The target was the competence protein ComFB from Bacillota; the sequence used may be one domain of it.

Target sequence: MLMNYMEEIVSRYLDKILKDPEYASICKCNFCKDDIKAMALNNLNPFYITTKRGEVYAEYSSYEIQHQAEIIKEVIKAAEFVSLHPNH

The binder was a nanobody of 117 residues, numbered here sequentially along the chain rather than by an antibody scheme.

Starting design: QVQLQESGGGLVQAGGSLRLSCAASGSILSILQAGWYRQAPGKQRELVAVIFAGSTLYADSVKGRFTISRDNAKNTVYLQMDSLRPEDTAVYYCNALIWSVGIEEYWGQGTQVTVSS

The predicted pose of the binder on its target:
Amino acid sequence: MLMNYMEEIVSRYLDKILKDPEYASICKCNFCKDDIKAMALNNLNPFYITTKRGEVYAEYSSYEIQHQAEIIKEVIKAAEFVSLHPNH
Amino acid sequence: QVQLQESGGGLVQAGGSLRLSCAASGSILSILQAGWYRQAPGKQRELVAVIFAGSTLYADSVKGRFTISRDNAKNTVYLQMDSLRPEDTAVYYCNALIWSVGIEEYWGQGTQVTVSS
């Protein structure tokens, strides 16, 4: 099945960020989470895969700290933006 | 205006330690993400360590030797560098995503670290 694995990566970083007490004020409803993910994904290059997700993800995630840092920046920016401009 | 200033660089023998500091000044609400980059002569700048949301990530070349941390009360990010090697010689730059009026990315001017054999 074709999928954009960046969606999984963004979801994992967002879940991690939202558990941090410093981000307790950010709305965790499904609408706000989806807005955050959409904004982050629209500012990131997709990572399309057709192979076992775990193997591709593990290799990708272990490989480039700078790539991981850029994904995290986009998720943080999106989370803060949606927090200031909620659609609910 | 927000500024980042690195300090703590210098000359050290292999096996030694240094602690770099990156102080953010200006009207700052929070440091959302911070990292340390380095650039050796003739090489591309590379990310060494990043801290965000209670988590840290490290380049493989420095894992177990370098530790990034922050002091939110002082708006300062640190890089503790232990077991230094000559190949760690570089200009080290602080980078941060900072919430002030808006959310902007900032760079420091760099601090030289030289590790002699």
């Amino acid at each position: 099945m074709l999928m954009n694995y960046m969606e999984e990566i963004v979801s994992r970083y967002l879940d991690k960020i939202l558990k941090d007490p410093e981000y307790a004020s950010i709305c965790k409803c499904n609408f706000c989470k989806d807005d955050i993910k959409a904004m982050a994904l629209n500012n990131l290059n997709p990572f399309y895969i057709t192979t076992k997700r775990g193997e591709v993800y593990a290799e990708y995630s272990s490989y480039e700290i700078q790539h991981q840092a850029e994904i995290i920046k986009e998720v943080i920016k999106a989370a803060e933006f949606v927090s200031l401009h909620p659609n609910h | 205006q927000v500024q980042l200033q690195e300090s703590g660089g210098g000359l050290v023998q292999a096996g030694g330690s240094l602690r770099l500091s990156c102080a953010a000044s200006g009207s700052i609400l929070s440091i959302l993400q911070a990292g340390w980059y380095r650039q050796a002569p003739g090489k591309q700048r590379e990310l060494v360590a990043v801290i965000f949301a209670g988590s840290t990530l490290y380049a493989d070349s420095v894992k177990g030797r370098f530790t990034i941390s922050r002091d939110n009360a002082k708006n300062t990010v640190y890089l503790q560098m232990d077991s230094l090697r000559p190949e760690d010689t570089a200009v080290y730059y602080c980078n941060a995503l900072i919430w002030s009026v808006g959310i902007e990315e900032y760079w420091g001017q760099g601090t030289q670290v030289t590790v002699s054999s």

No binding was measured: the complexes were computer-predicted structures, and each mutant was judged by how its predicted interface rated.

In the starting model, the nanobody sat across a mostly helical face of the target. Greasy binder residues covered much of it. Phe52 in CDR2 lay among the target's Tyr13, Lys16, Ile17 and Ile72, while Leu57 and framework Leu47 covered Ile65 and its neighbors. In CDR3, Leu97 rested against Lys73, Ile76 and Lys77. Polar contacts framed this core. Arg70 of the binder formed a salt bridge with the target's Glu22, Asn72 a hydrogen bond with the same residue, and Glu105 a salt bridge with the target's Lys73. In CDR1, Leu32 touched the target's Ile76 and Glu80, and the side chain of Gln33 hydrogen-bonded to the backbone of Ala69 and Lys73.

The first mutant carried Ile103→Arg, in CDR3. The modelled interface came out about level with the starting design, which stayed the running best. Ile103 had rested on the target's Lys77 and Glu80; Arg103 kept to Glu80, now through a salt bridge, and gave up Lys77. Elsewhere, the hydrogen bonds of Gln33 and the salt bridge between the binder's Arg70 and the target's Glu22 disappeared. The new charge pairing was probably offset by what was lost around it.

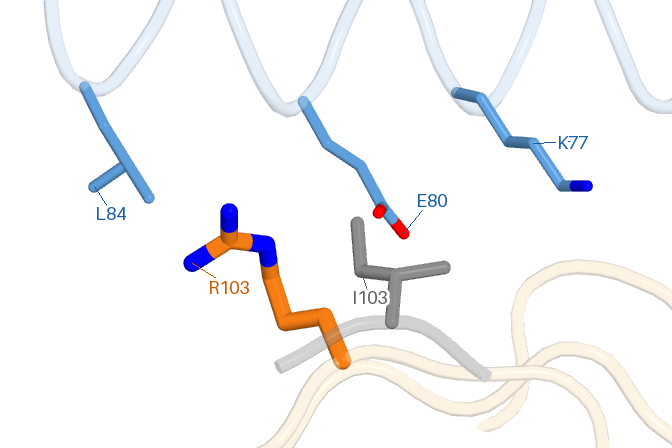
Close-up of Ile103→Arg, with the old side chain in gray, the new one in orange and the target's Lys77, Glu80 and Leu84 in blue. Only one of the repeated predictions is pictured each time, with dashes for its possible hydrogen bonds; the text goes by what most predictions agree on, which may be fewer bonds.

Next came Ala53→Lys, in CDR2, again on the starting design. Computed binding went down, and the replacement was dropped. Ala53 was a small residue against the target's Ile17 and Asp20. Lys53 reached Asp20 and Tyr23 and formed a salt bridge with Glu22, but contact with Ile17 was lost, as were Phe52's contact with Tyr13 and the binder Arg70's salt bridge with Glu22. The likely reason is that one charge pairing merely took the place of another while greasy contact shrank.

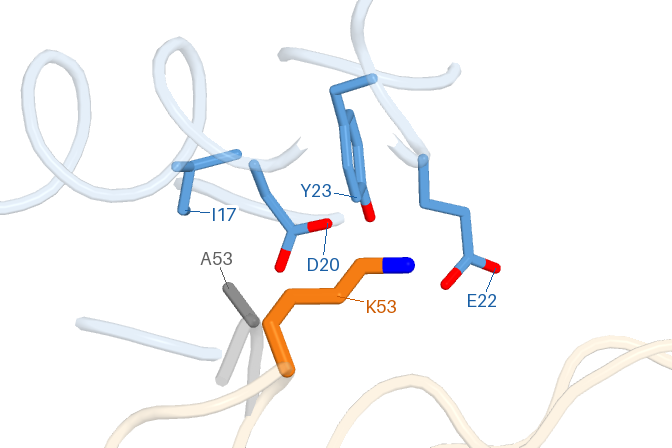
Close-up of Ala53→Lys with the target's Ile17, Asp20, Glu22 and Tyr23.

In the Tyr58→Leu mutant, a large aromatic residue at the end of CDR2 became a smaller aliphatic one. The modelled interface neither improved nor deteriorated to any clear degree, so the starting design was kept. Both side chains made only marginal contact with the target's Ile65. With so little contact to gain or lose, a small effect is unsurprising.

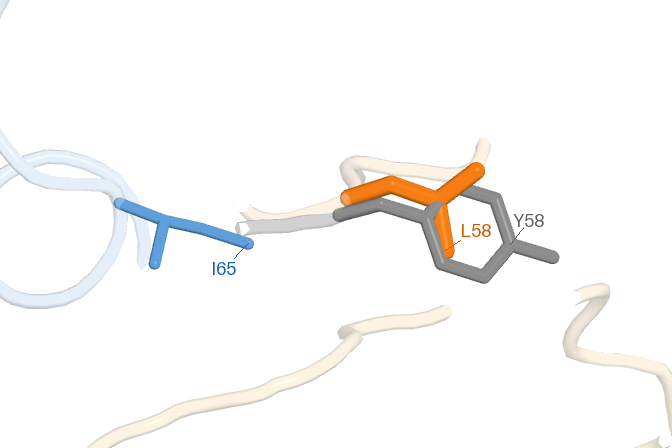
Close-up of Tyr58→Leu with the target's Ile65.

Leu32→Met exchanged one greasy CDR1 side chain for another, longer and more flexible. Computed binding was much the same, and the running best did not change. Leu32 had lain against the target's Ile76 and Glu80. Met32 stayed on Ile76, left Glu80, and met Tyr23, to which its backbone also hydrogen-bonded. Ser30 gained a hydrogen bond to the target's Glu22, while Gln33 lost both of its own. The similar greasy character of the two side chains may account for the near tie.

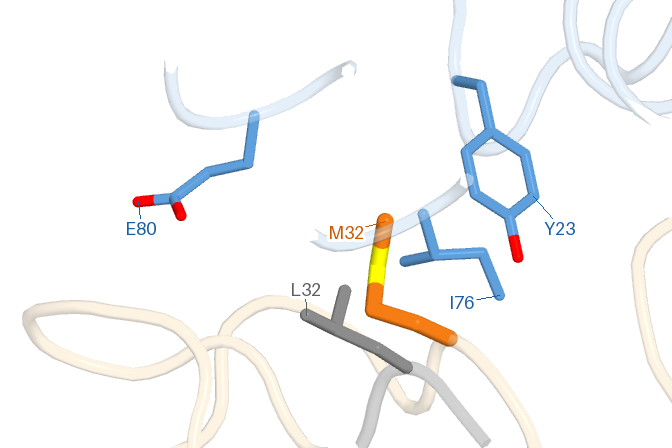
Close-up of Leu32→Met with the target's Tyr23, Ile76 and Glu80.

The neighboring CDR1 position was altered in the Gln33→Met mutant. The modelled interface improved, and this mutant became the running best. Gln33's side chain had hydrogen-bonded to the backbone of the target's Ala69 and Lys73 while touching Ile72 and Lys73. Met33 gave up those hydrogen bonds but lay against Ala69, Ile72, Lys73 and Ile76. The binder's Asn95 also lost its hydrogen bond to Lys73, and Leu32 now met Tyr23. A nonpolar side chain probably suits this largely greasy patch better than a polar one; the same two hydrogen bonds had already vanished in the Ile103→Arg and Leu32→Met mutants without a clear cost.

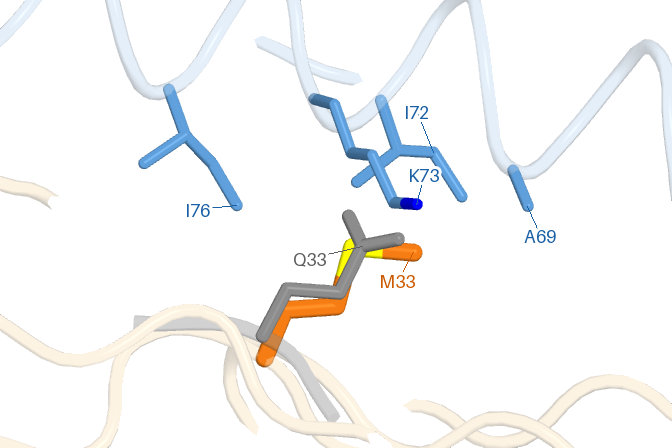
Close-up of Gln33→Met with the target's Ala69, Ile72, Lys73 and Ile76.

Leu32→Lys was then made on the design carrying Met33. Computed binding went up again, and Lys32 was carried forward. Leu32 had been touching the target's Tyr23 and Ile76. Lys32 kept both, and its backbone kept the hydrogen bond to Tyr23; its side chain added a salt bridge with Glu80 and a hydrogen bond to the backbone of Glu22. Tyr37 and Asn95 of the binder also gained hydrogen bonds to the target's Lys73. The gain plausibly came from a positive charge placed near acidic residues without giving up greasy contact, though the changes elsewhere may have contributed.

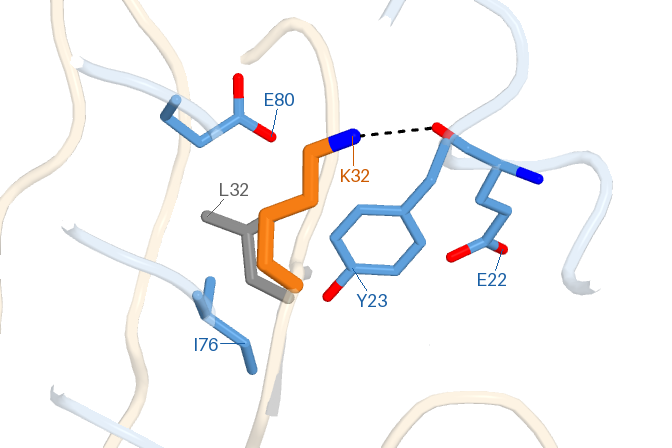
Close-up of Leu32→Lys with the target's Glu22, Tyr23, Ile76 and Glu80.

In CDR3, the Trp99→Leu mutant swapped a bulky aromatic residue for a smaller aliphatic one. The modelled interface improved once more, making this the running best, with Lys32, Met33 and Leu99 together. Trp99 had rested on the target's Glu80 and Leu84, whereas Leu99 scarcely reached Glu80 and no longer touched Leu84. No other contact changed. The contacts therefore do not explain the gain: the better-rated design had less contact here.

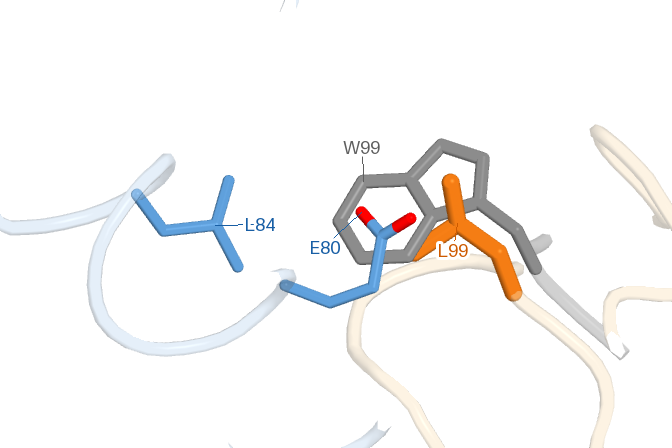
Close-up of Trp99→Leu with the target's Glu80 and Leu84.

Leu57→Tyr put an aromatic ring and a hydroxyl group at a buried-looking CDR2 position. Computed binding dropped, and Leu57 was retained. Tyr57 kept Leu57's contacts with the target's Ile65 and Gln68 and added Ile72. Around it, however, Leu47 lost Gln66, and Ala53 moved from Ile17 to Lys16. The larger side chain may have disturbed its neighbors by more than its extra contact was worth.

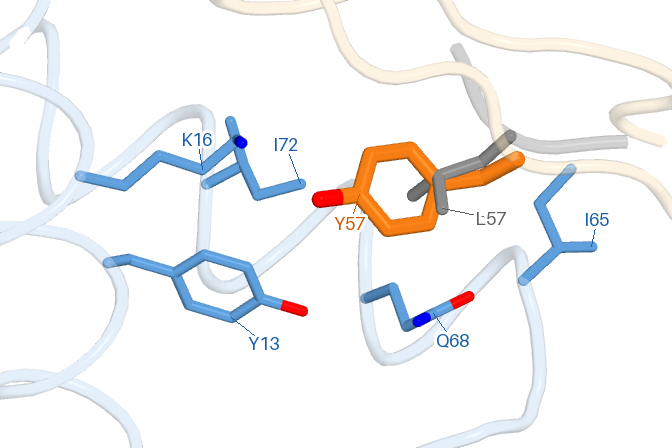
Close-up of Leu57→Tyr with the target's Tyr13, Lys16, Ile65, Gln68 and Ile72.

Position 33 was revisited with Met33→Thr, a shorter and more polar side chain. The modelled interface deteriorated, so Met33 stayed. Where Met33 had covered the target's Ala69, Ile72, Lys73 and Ile76, Thr33 touched only Ile72 and Ile76. Nearby, Lys32 exchanged its hydrogen bond to the backbone of Glu22 for a salt bridge with that residue, and Asn72 lost its hydrogen bond to it. The loss of greasy reach is the simplest explanation, and it agrees with the earlier advantage of Met over Gln.

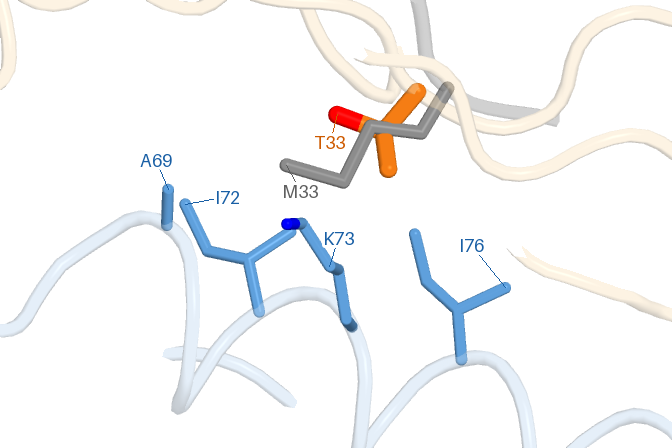
Close-up of Met33→Thr with the target's Ala69, Ile72, Lys73 and Ile76.

The Val101→Asp mutant introduced a negative charge into CDR3. Computed binding held roughly steady, and the running best was unchanged. Val101 had made only a marginal approach to the target's Leu84, and Asp101 did the same. A side chain this far out probably has little influence, whatever its charge.

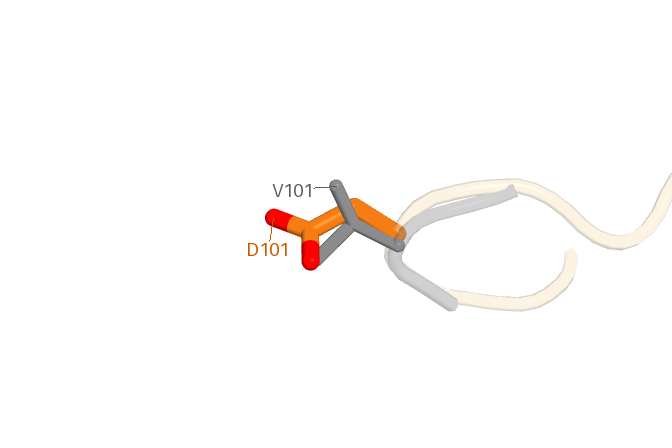
Close-up of Val101→Asp, where no target residue is close enough to be drawn.

Phe52→Arg replaced the aromatic residue in CDR2 with a long, positively charged one. The modelled interface became worse, and Phe52 was kept. Phe52 had been in contact with the target's Tyr13, Lys16, Ile17 and Ile72. Arg52 lost all four, making a salt bridge with Asp20 and touching Ile76 instead. The nanobody also shifted on the target, and Lys32 lost its contacts with Tyr23. One salt bridge apparently could not make up for an aromatic side chain in a mainly greasy pocket, though the shift makes the loss hard to assign to that contact alone.

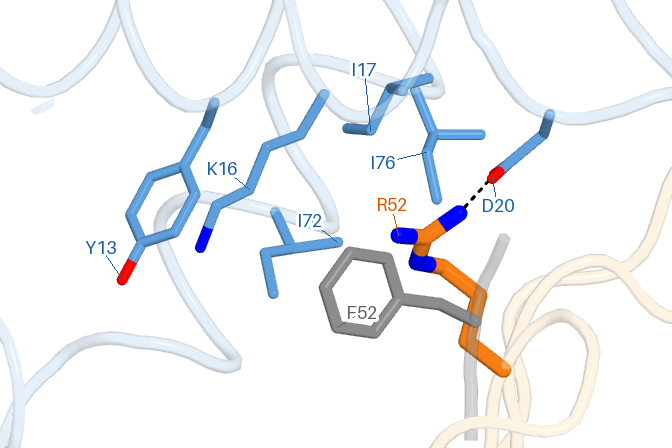
Close-up of Phe52→Arg with the target's Tyr13, Lys16, Ile17, Asp20, Ile72 and Ile76.

With Leu57→Ile, the CDR2 side chain changed shape but not size or greasiness. Little separated the mutant from the running best, which was left as it was. Ile57 met the target's Ile65 and Gln68 just as Leu57 had, and nothing else changed. Such similar side chains would be expected to behave alike here.

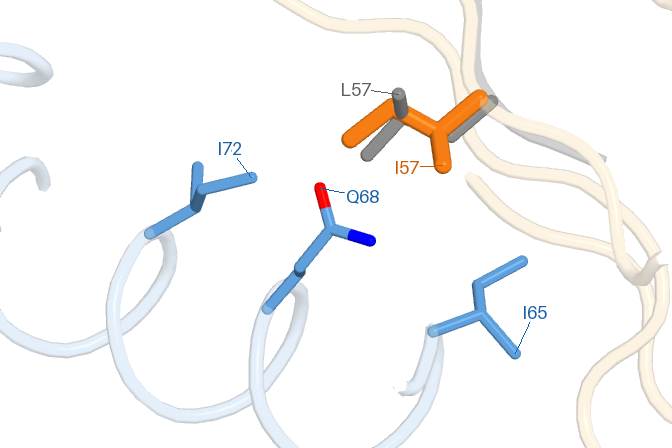
Close-up of Leu57→Ile with the target's Ile65, Gln68 and Ile72.

Lys32→Arg kept the positive charge in CDR1 but changed the group that carried it. Computed binding was about the same, and Lys32 remained in place. Arg32 preserved the salt bridge with the target's Glu80, the side-chain hydrogen bond to the backbone of Glu22, and the contacts with Tyr23 and Ile76. Only the hydrogen bond from its backbone to Tyr23 was lost, while Leu99 moved more firmly onto Glu80. The shared positive charge probably explains the similarity.

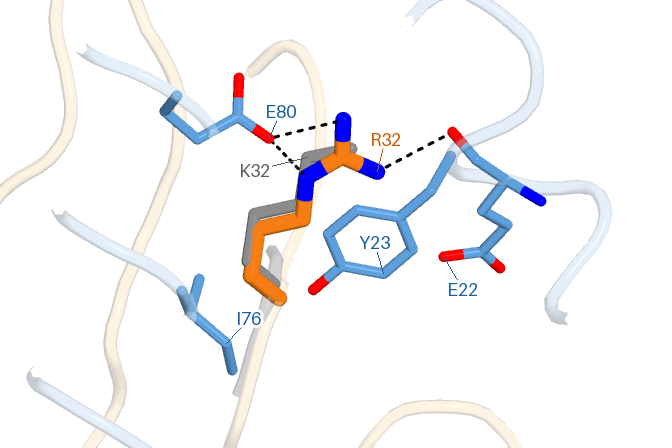
Close-up of Lys32→Arg with the target's Glu22, Tyr23, Ile76 and Glu80.

Leu97→Arg placed a positive charge in the middle of the CDR3 contact. The modelled interface deteriorated by a large margin, and Leu97 was kept. Leu97 had spanned the target's Lys73, Ile76 and Lys77, but Arg97 touched only Lys77. The hydrogen bonds from the binder's Tyr37 and Asn95 to Lys73 were lost too, as was Ile103's contact with Lys77. Repulsion between Arg97 and the two target lysines, added to the loss of greasy contact, is a likely cause.

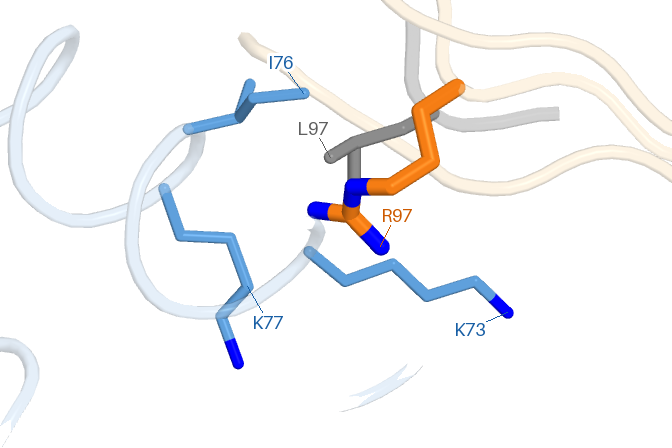
Close-up of Leu97→Arg with the target's Lys73, Ile76 and Lys77.

The Ser55→His mutant enlarged a small polar residue in CDR2. Computed binding barely moved, so Ser55 stayed. Ser55 had hydrogen-bonded to the target's Lys16; His55 touched the same lysine without that bond. Lys32 also lost its contacts with Glu22's backbone and with Tyr23. It is not clear from the contacts why these losses cost so little.

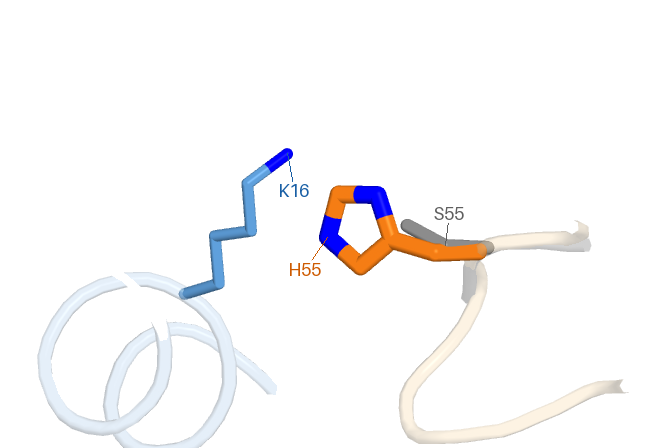
Close-up of Ser55→His with the target's Lys16.

Ser55→Leu made the same position greasy. The modelled interface was again about as good as the running best, which stood. Leu55 lay against the target's Lys16 but could not hydrogen-bond to it through its side chain, and Phe52 lost its own contact with that lysine. The hydrogen bond from Ser55 was probably worth little in the prediction, since neither replacement lacking it made a clear difference.

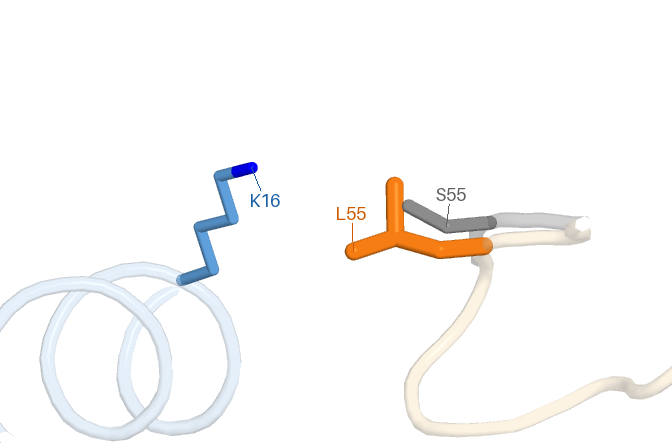
Close-up of Ser55→Leu with the target's Lys16.

The overall best was therefore the mutant combining Leu32→Lys, Gln33→Met and Trp99→Leu. Its modelled interface was far better than that of the starting design, though the prediction itself was only moderately confident.

Final design: QVQLQESGGGLVQAGGSLRLSCAASGSILSIKMAGWYRQAPGKQRELVAVIFAGSTLYADSVKGRFTISRDNAKNTVYLQMDSLRPEDTAVYYCNALILSVGIEEYWGQGTQVTVSS

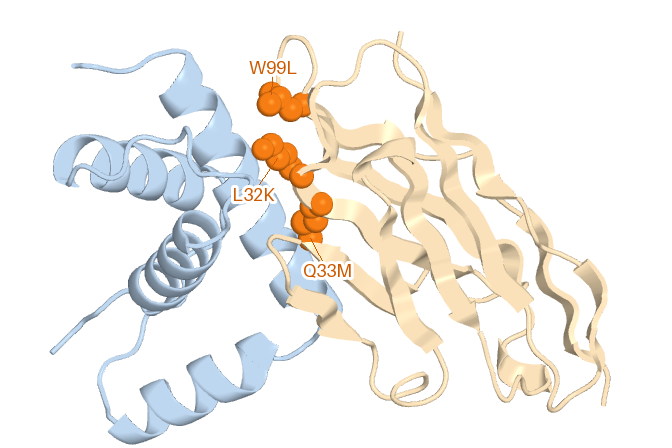
The whole final complex, with the target in pale blue, the binder in pale orange and the side chains that differ from the start as orange spheres.

Taken together, the predictions favored a binder with a greasy center and well-placed charges at its edge. At position 33, facing the target's Ala69, Ile72, Lys73 and Ile76, Met did better than either Gln or Thr. Phe52 looked valuable beside Tyr13, Ile17 and Ile72, and Arg was a poor substitute. Position 57, over Ile65, accepted Leu or Ile but not the larger Tyr. Leu97 appeared the most sensitive of the positions tried; the predictions advised against a positive charge there, between Lys73 and Lys77.

Position 32 was different. Near Glu22 and Glu80, a positive side chain was favored, with Lys and Arg about equal, while Leu and Met were alike on the starting design. Charge was no general remedy, however: Lys at position 53 cost predicted binding despite its salt bridge with Glu22, so a small residue looked safer there. Leu was preferred to Trp at position 99, for reasons the contacts do not show. Positions 55, 58, 101 and 103 tolerated the replacements tried, which makes them less promising places to seek a large predicted gain. What to avoid, on this evidence, is giving up greasy contact in the center for a single new salt bridge, or placing positive charge beside the target's lysines.